Minibinder variants against a bacterial thioesterase superfamily protein

The binder covers a patch of strands and loops on a bacterial protein of the thioesterase superfamily. Two isoleucines, an alanine and a proline give the patch its nonpolar character, and lysines, acidic residues and an asparagine lie alongside them.

Target sequence: METQELNTHLKFNKKFGQLIEIGEDTAKVRLETTEDMAVDEEGLVHGGFTFGAADFCAMATVNHPYVVLVRSQCEFMAPVKVGDVVEFESETIMKEKRKHEIKVVGTINEIKVFEGIFGCVILDKHVLKRK

Starting minibinder, 94 residues: SIEGLTARELIRNILKNLKKILRAAGLSTEKNNKRLYVVMRMMGEASSDELRRILRSARRAARDARAVQRYAGYFRRGSEAALRFMLRDLADAN

In silico complex, binder last:
């Protein structure tokens, strides 16, 4: 069993995605949805919370201090309702020098509700310190 | 054991076994993923005792080729009524 410490996104709020583990080219994140994530009285969870947790899972997979997301293509495959727990699992599907592609699948009770590909790059210094 | 599982854990395990049934029948499709989502919401109203009965039956069905085809038949029809009958059949199979 290989488990790593998180080396990126250290100020990311756990409420929006709790890191469960980081393995070799994999990660797991759990999103426990709450009322303040709802967009209406029926309790529909805003897709931004699903996307945000999936992105965190992808960045945790790369787990480099200077990782940045540069693109994503995803599907929101079923609604998420307040009280749902979304489990995200990732795997690296391509590495080419500093470019990584990460596939993330989100499920509720083993039912797929999200799938995305996250394209990211590892920079040589913090993105905000580039000139 | 089944007796120690929460309602959430029962629902999760039932869905795992329904996915096995669909896989065995060659029906692991996006359409049936949506039907599994509907079944998940239906089970949210069930009692723990009912969920335990469903889980026991779903486990047995997942291991029996005839049962696989019978329960897969409900997914081939795919209507809400068919899926509710499936859950009732699973609960009553004990």
């Amino acid at each position: 069993m290989e488990t790593q410490e998180l080396n990126t996104h250290l100020k990311f709020n756990k409420k929006f995605g709790q890191l469960i583990e980081i393995g070799e080219d994999t990660a797991k994140v759990r999103l426990e949805t709450t009322e303040d994530m709802a967009v209406d009285e029926e309790g529909l969870v805003h897709g931004g919370f699903t996307f945000g947790a999936a992105d965190f899972c992808a960045m945790a997979t790369v787990n480099h201090p200077y990782v940045v997301l540069v693109r994503s293509q995803c599907e929101f495959m079923a609604p998420v309702k307040v009280g749902d727990v979304v489990e995200f699992e990732s795997e690296t599907i391509m590495k080419e020098k500093r470019k990584h592609e990460i596939k993330v699948v989100g499920t509720i009770n083993e039912i797929k509700v999200f799938e995305g590909i996250f394209g990211c790059v590892i920079l040589d210094k913090h993105v905000l310190k580039r000139k | 054991s089944i007796e120690g599982l929460t309602a959430r854990e029962l629902i999760r395990n039932i869905l795992k076994n329904l996915k096995k049934i669909l896989r065995a029948a060659g029906l692991s499709t996006e359409k049936n993923n949506k039907r599994l989502y509907v079944v998940m919401r239906m089970m949210g109203e069930a009692s723990s005792d009912e969920l335990r009965r469903i889980l026991r039956s779903a486990r047995r069905a997942a291991r029996d080729a005839r049962a696989v085809q019978r329960y897969a038949g409900y997914f081939r029809r795919g209507s809400e009524a068919a899926l509710r009958f499936m859950l009732r059949d699973l609960a009553d199979a004990n």

Helix 1 of the binder lies against target Asn109, Glu110 and Ile111, while helix 2 reaches from target Lys112 across Ile111, Ile108 and Pro79 to Asp84. All structures and binding effects described here are computed, not measured. Each round mutates the best design so far, called the template.

Round 1 makes E80A in binder helix 5, where the glutamate has no lasting contact with the target. Predicted binding is essentially unchanged. The alanine also sits away from the interface, which probably explains the indifference, and the template stays.

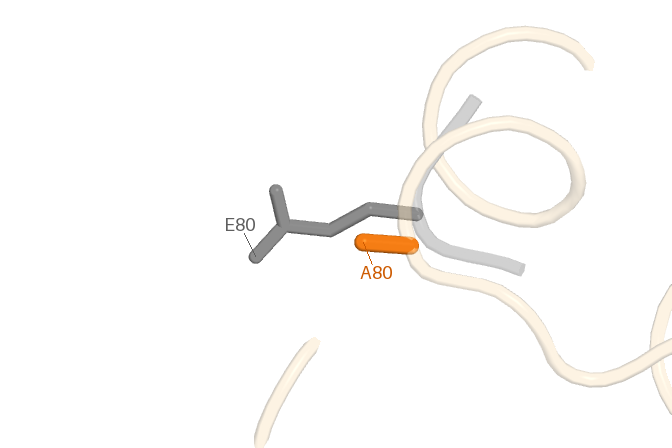
E80A, with no target residue near enough to draw; close-ups show the old side chain in gray, the new one in orange and target residues in blue. Only one of the repeated predictions is pictured each time, with dashes for its possible hydrogen bonds; some don't hold up in repeat predictions, and the text doesn't count them.

Round 2 pairs L15Q with R41Y. Binder Leu15 rests against target Asn109 and Ile111, and binder Arg41 forms a salt bridge with target Asp84. The variant is predicted to bind far more weakly and is dropped. It has no reliable placement on the target, plausibly because a nonpolar contact and a charge pair are disturbed together.

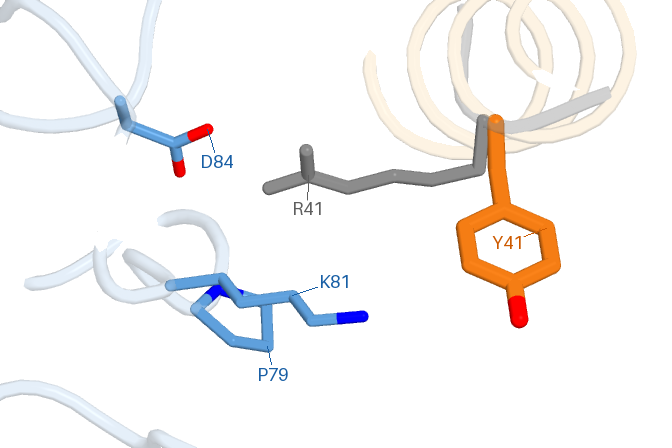
R41Y overlaid on the template's pose, near target Pro79, Lys81 and Asp84.

Round 3 tries L36F in helix 2, where the leucine touches target Ile111. The modelled interaction gets stronger, and this becomes the template. The phenylalanine meets the same isoleucine, perhaps covering it more fully. Elsewhere, binder Glu30 gains a salt bridge to target Lys112, while binder Arg12 and Lys19 lose their packing against target Asn109 and Glu110, respectively.

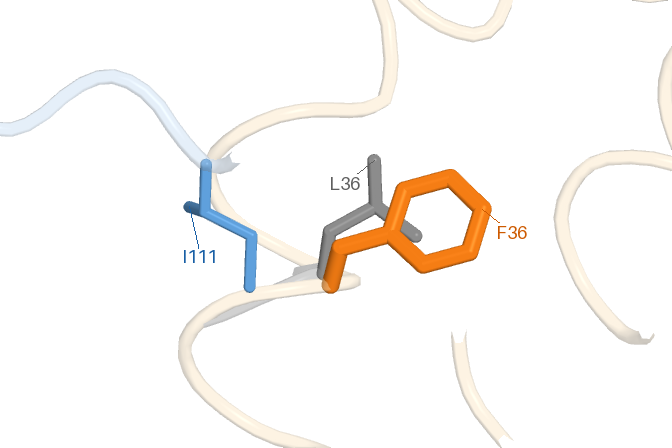
L36F beside target Ile111.

Round 4 combines R12G, K19H and Y37F. Binder Arg12 pairs with the charge of target Glu110, and binder Lys19 hydrogen-bonds to its backbone. Binder Tyr37 lies on target Ala78 and Pro79 and hydrogen-bonds to the proline's backbone. The calculation strongly disfavors the set and yields no convincing complex. Phenylalanine lacks the hydrogen-bonding hydroxyl and glycine can destabilize a helix, but the three effects cannot be separated.

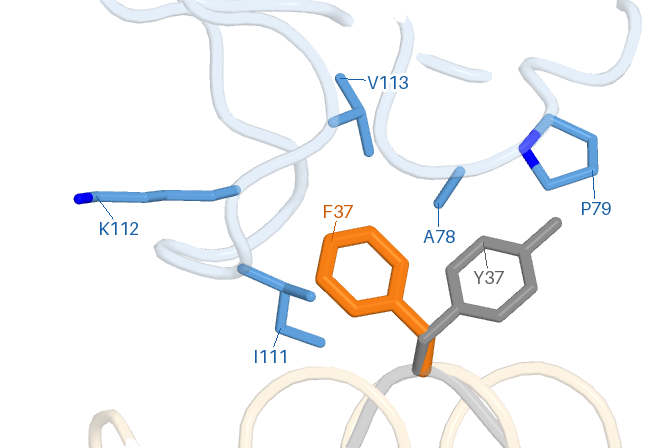
Y37F overlaid on the template's pose, with target Ala78, Pro79 and Ile111 to Val113.

Round 5 alters helix 2 with F36I, Y37R and R41E. The old residues touch, in order, target Ile111, the Ala78 and Pro79 pair, and Asp84. The result is a much poorer predicted binder, with no dependable pose. A glutamate facing target Asp84 would turn attraction into repulsion, though the other mutations may also contribute.

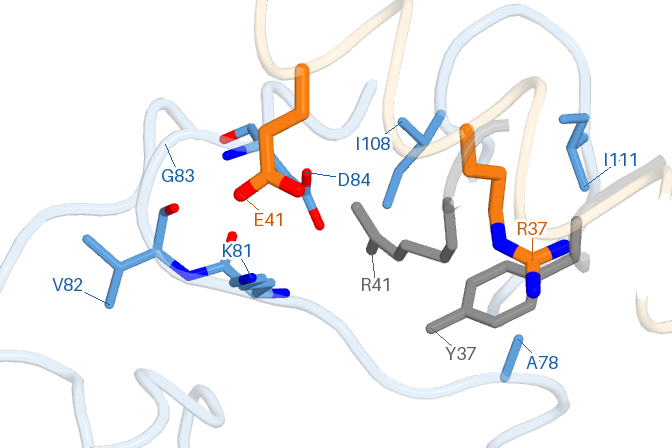
Y37R and R41E overlaid on the template's pose, near target Ala78, Lys81, Asp84, Ile108 and Ile111.

Round 6 makes M40Q at a helix 2 methionine that nestles against target Ile108, Asn109 and Ile111. This mutation alone makes the modelled interaction far weaker, leaving the binder's position uncertain. Glutamine has a similar length, but its flexible, polar amide is probably a poor partner for the isoleucines.

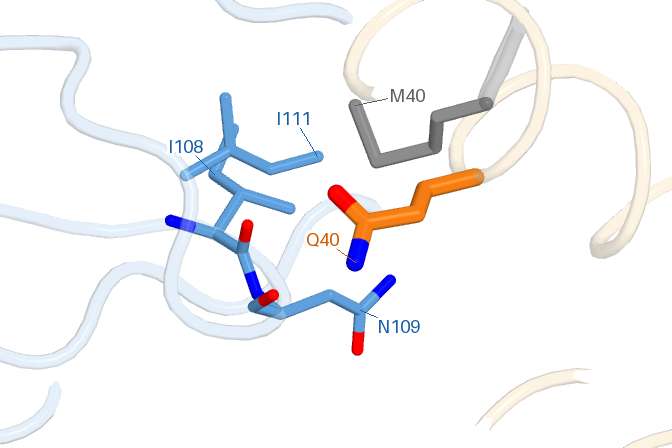
M40Q overlaid on the template's pose, with target Ile108, Asn109 and Ile111.

Round 7 brings R8N, L15I and G44E. Binder Arg8 hydrogen-bonds to the backbone of target Gly83, binder Leu15 touches target Asn109 and Ile111, and binder Gly44 has no regular partner. The variant is predicted to bind more tightly, and all three mutations enter the template. The new asparagine only grazes target Asn109, the isoleucine meets target Ile111, and the glutamate forms a salt bridge with target Lys81, although the like charge of target Asp84 is close. Binder Arg12 and Lys16 also gain packing. The added charge pair may help, but no variant isolates it.

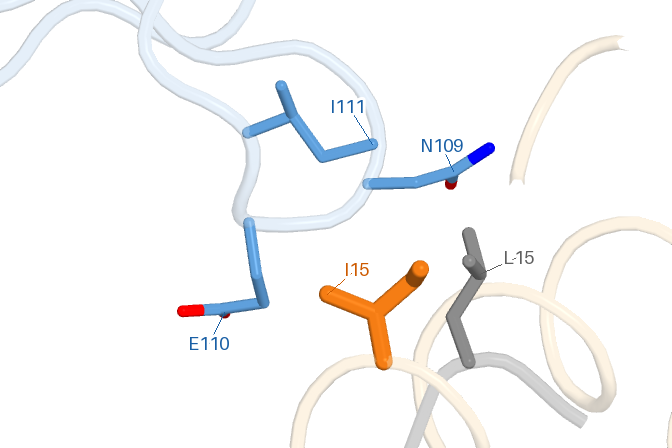
L15I beside target Asn109, Glu110 and Ile111.

Round 8 reverses a charge with E30R, in a binder loop where the glutamate pairs with target Lys112. Predicted binding weakens, so the glutamate stays. The arginine forms salt bridges with target Glu75 and Glu115 but sits near the positive Lys112. The new pairs apparently do not make up for that repulsion and the lost bridge.

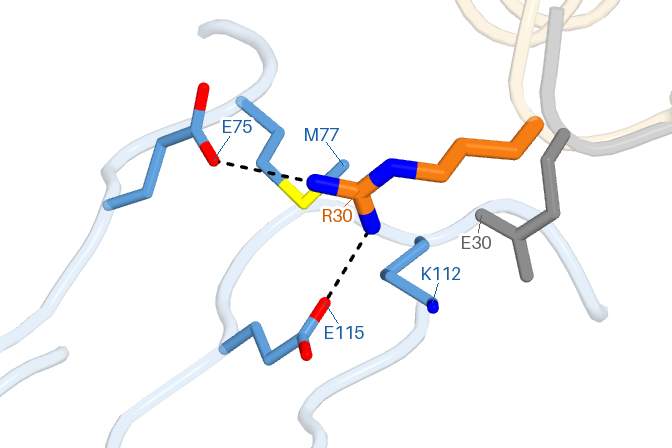
E30R among target Glu75, Met77, Lys112 and Glu115.

Round 9 groups R12Y, F36K and R41H. Binder Arg12 leans on target Asn109 and Glu110, and binder Phe36 on target Ile111. Binder Arg41 now touches target Lys81 as well as bridging to Asp84. This is a far poorer predicted binder, without a trustworthy pose. Placing a charge against the isoleucine and losing the salt bridge are both plausible costs.

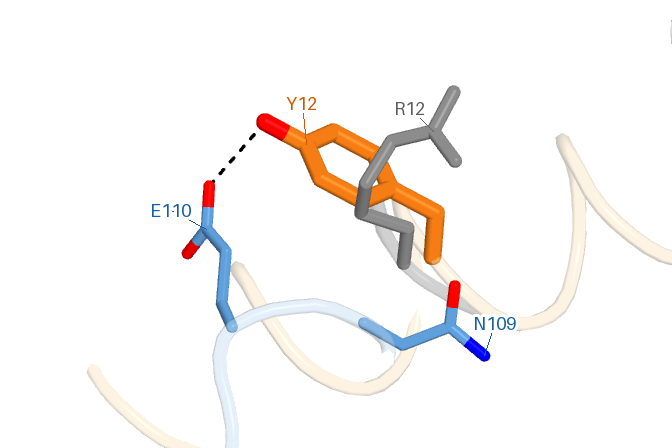
R12Y with target Asn109 and Glu110.

Round 10 applies Y37R and R41I, replacing the tyrosine on target Ala78 and Pro79 and the arginine at target Lys81 and Asp84. The modelled interaction gets much weaker, and no clear binding arrangement emerges. Helix 2 probably loses its hold on this side of the patch when both the ring and the charge pair go.

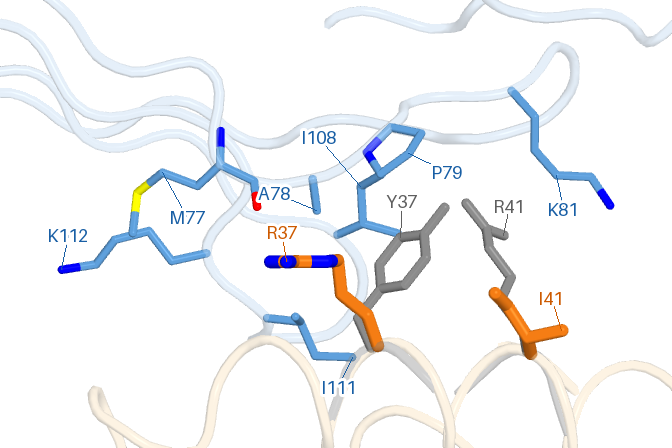
R41I and Y37R overlaid on the template's pose, near target Ala78, Pro79, Lys81, Ile108 and Ile111.

Round 11 tests R12K in helix 1, where the arginine lies along target Asn109 and Glu110. The calculation has no real preference, and the template keeps arginine. Lysine touches the same residues, suggesting that either long, positive side chain serves.

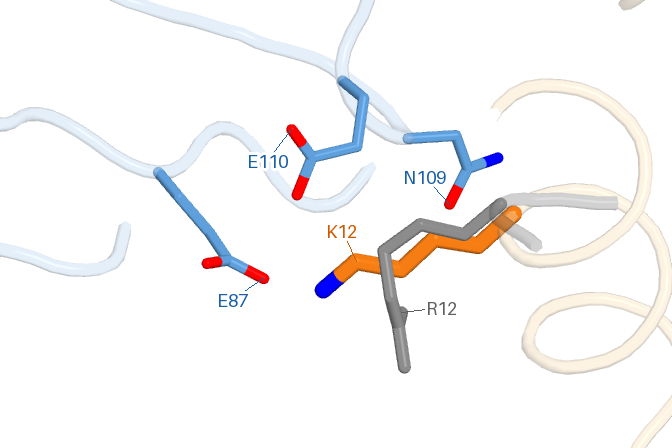
R12K near target Glu87, Asn109 and Glu110.

Round 12 joins F36A, at the contact with target Ile111, to R41L, at the contact with target Lys81 and Asp84. The pair is strongly disfavored by the calculation. The alanine still touches Ile111, as binder Tyr37 now does, but the leucine finds no stable partner. The missing salt bridge and the smaller side chain at binder position 36 could each be responsible.

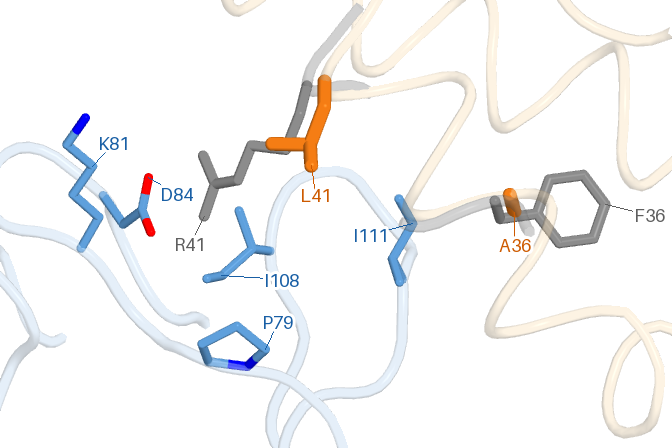
R41L and F36A with target Pro79, Lys81, Asp84, Ile108 and Ile111.

Round 13 makes Y37W at the tyrosine covering target Ala78 and Pro79. Predicted binding holds level, and the tyrosine is retained. Tryptophan preserves both the packing and the hydrogen bond to the Pro79 backbone, while binder Asn8 gains a hydrogen bond to target Asn109. An aromatic ring bearing a donor seems to be what suits this spot.

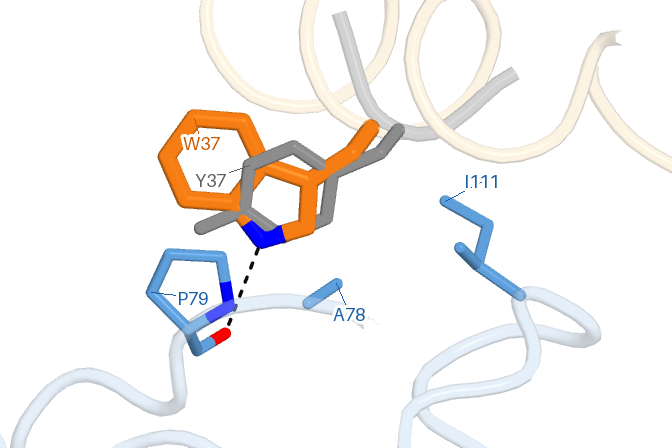
Y37W beside target Ala78, Pro79 and Ile111.

Round 14 introduces M40H where the methionine contacts target Ile108, Asn109 and Ile111. The modelled interaction is about as strong as before, so the template stands. Histidine loses Ile108 but touches the other two and hydrogen-bonds to Asn109, as does binder Asn8. Its flat ring may supply packing that glutamine could not, although glutamine was tried on an earlier template.

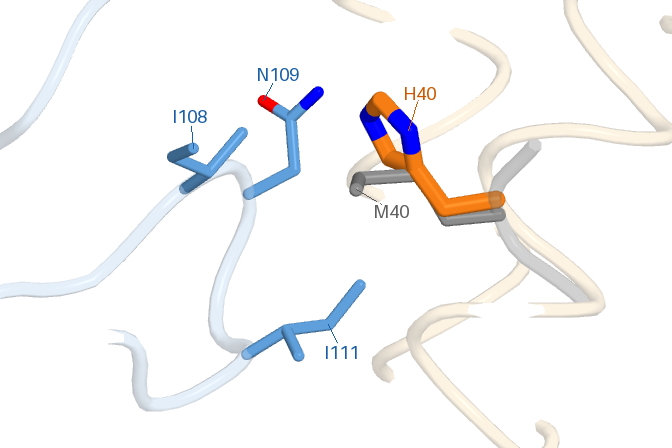
M40H with target Ile108, Asn109 and Ile111.

Round 15 tries N33Y in helix 2, where the asparagine touches target Lys112 and hydrogen-bonds to its backbone. The variant is predicted to bind more weakly and is set aside. The tyrosine rests on target Met77 instead, which apparently does not repay the lost backbone bond.

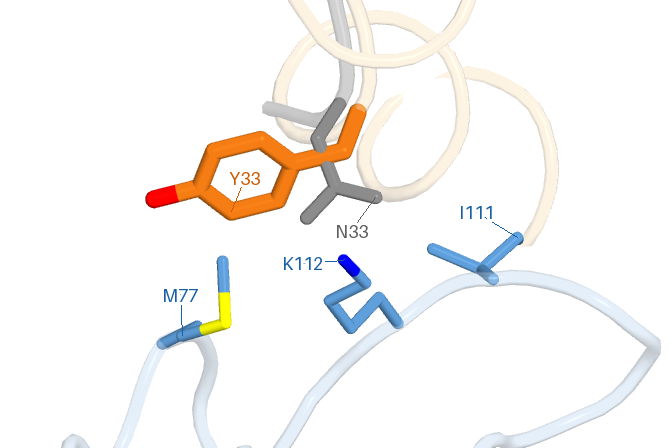
N33Y near target Met77, Ile111 and Lys112.

Round 16 makes F36L, exchanging the phenylalanine on target Ile111 for the starting residue. The calculation favors it, and it becomes the template. Leucine keeps the Ile111 contact, and binder Asn8 gains a hydrogen bond to target Asn109. The contacts do not clearly explain this reversal of round 3. The preferred size may depend on neighbors, since binder position 15, which shares the same target isoleucine, has changed in between.

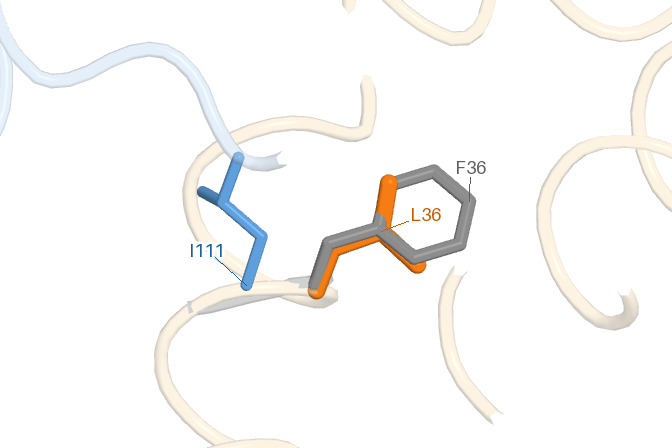
F36L beside target Ile111.

Round 17 couples N8S with R41V. Binder Asn8 hydrogen-bonds to target Asn109, and binder Arg41 engages target Lys81 and Asp84. Predicted binding falls sharply. Serine keeps the hydrogen bond, but valine makes no lasting contact, and binder Tyr37 loses its bond to the target Pro79 backbone. New contacts elsewhere, including a salt bridge from binder Lys19 to target Glu110, do not compensate. Losing the arginine is the likelier cause.

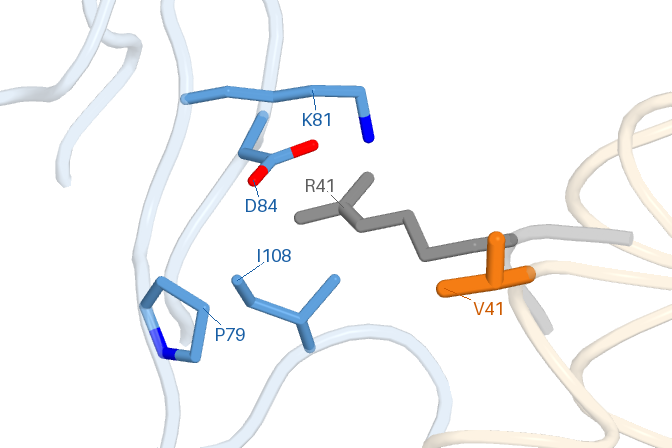
R41V with target Pro79, Lys81, Asp84 and Ile108.

Round 18 changes helix 1 with K16H and K19F. Binder Lys16 rests against target Glu110, and binder Lys19 hydrogen-bonds to that residue's backbone. The variant is a better predicted binder, and both mutations are kept. The histidine hydrogen-bonds to target Glu110, and the phenylalanine lies over target Glu110 and Ile111. Binder Asn33 picks up packing against target Lys112, while binder Asn8 and Arg12 give up their contacts with target Asn109 and Glu110, respectively. The pair probably extends the nonpolar cover while preserving a polar link, though neither mutation is tested alone.

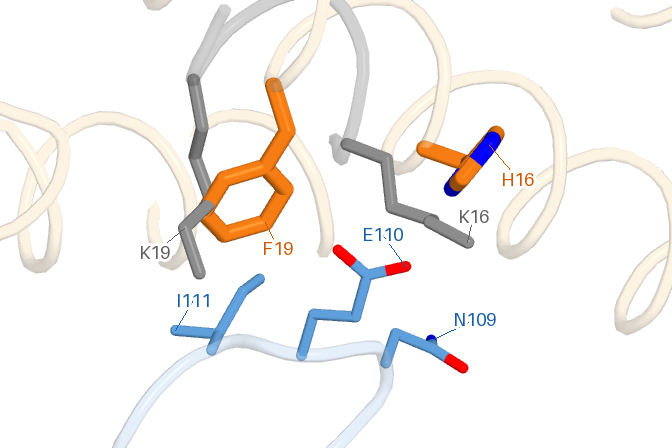
K19F and K16H beside target Asn109, Glu110 and Ile111.

The round 18 design is the best of the series. It differs from the start by R8N, L15I, K16H, K19F and G44E, has a confidently modelled interface, and is predicted to bind far more tightly.

Final sequence: SIEGLTANELIRNIIHNLFKILRAAGLSTEKNNKRLYVVMRMMEEASSDELRRILRSARRAARDARAVQRYAGYFRRGSEAALRFMLRDLADAN

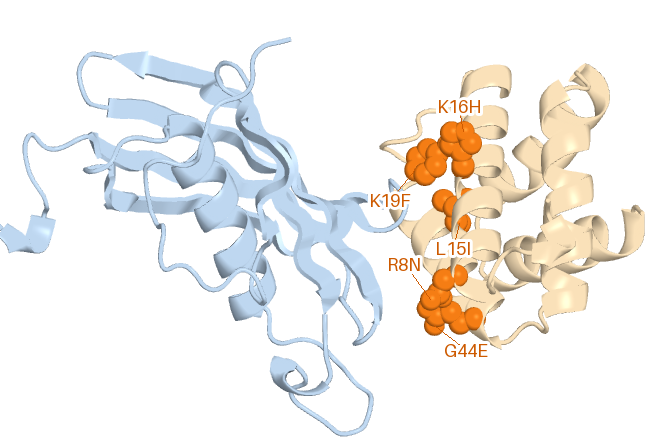
The whole final complex, with the target in pale blue, the binder in pale orange and side chains that differ from the start as orange spheres.

Against this target, the predictions favor a nonpolar cluster around target Ile111, supplied by binder Ile15, Phe19, Leu36 and Met40. Binder position 36 takes leucine or phenylalanine depending on its surroundings, and position 40 tolerates histidine. Two binder positions hold the target's backbone: 37 suits an aromatic donor, tyrosine or tryptophan, at target Pro79, and 33 suits asparagine at target Lys112.

Around that cluster, the calculation prefers complementary polar groups, with binder Arg41, Glu30, Glu44 and His16 facing target Asp84, Lys112, Lys81 and Glu110, respectively, and either arginine or lysine at binder position 12. Every variant lacking binder Arg41 is a much poorer predicted binder, although each carries other mutations too. On the binder, the predictions argue against glutamine at 40, a positive charge at 30 and a bulky ring at 33 and, less directly, against removing Arg41 or putting charged side chains at 36 and 37.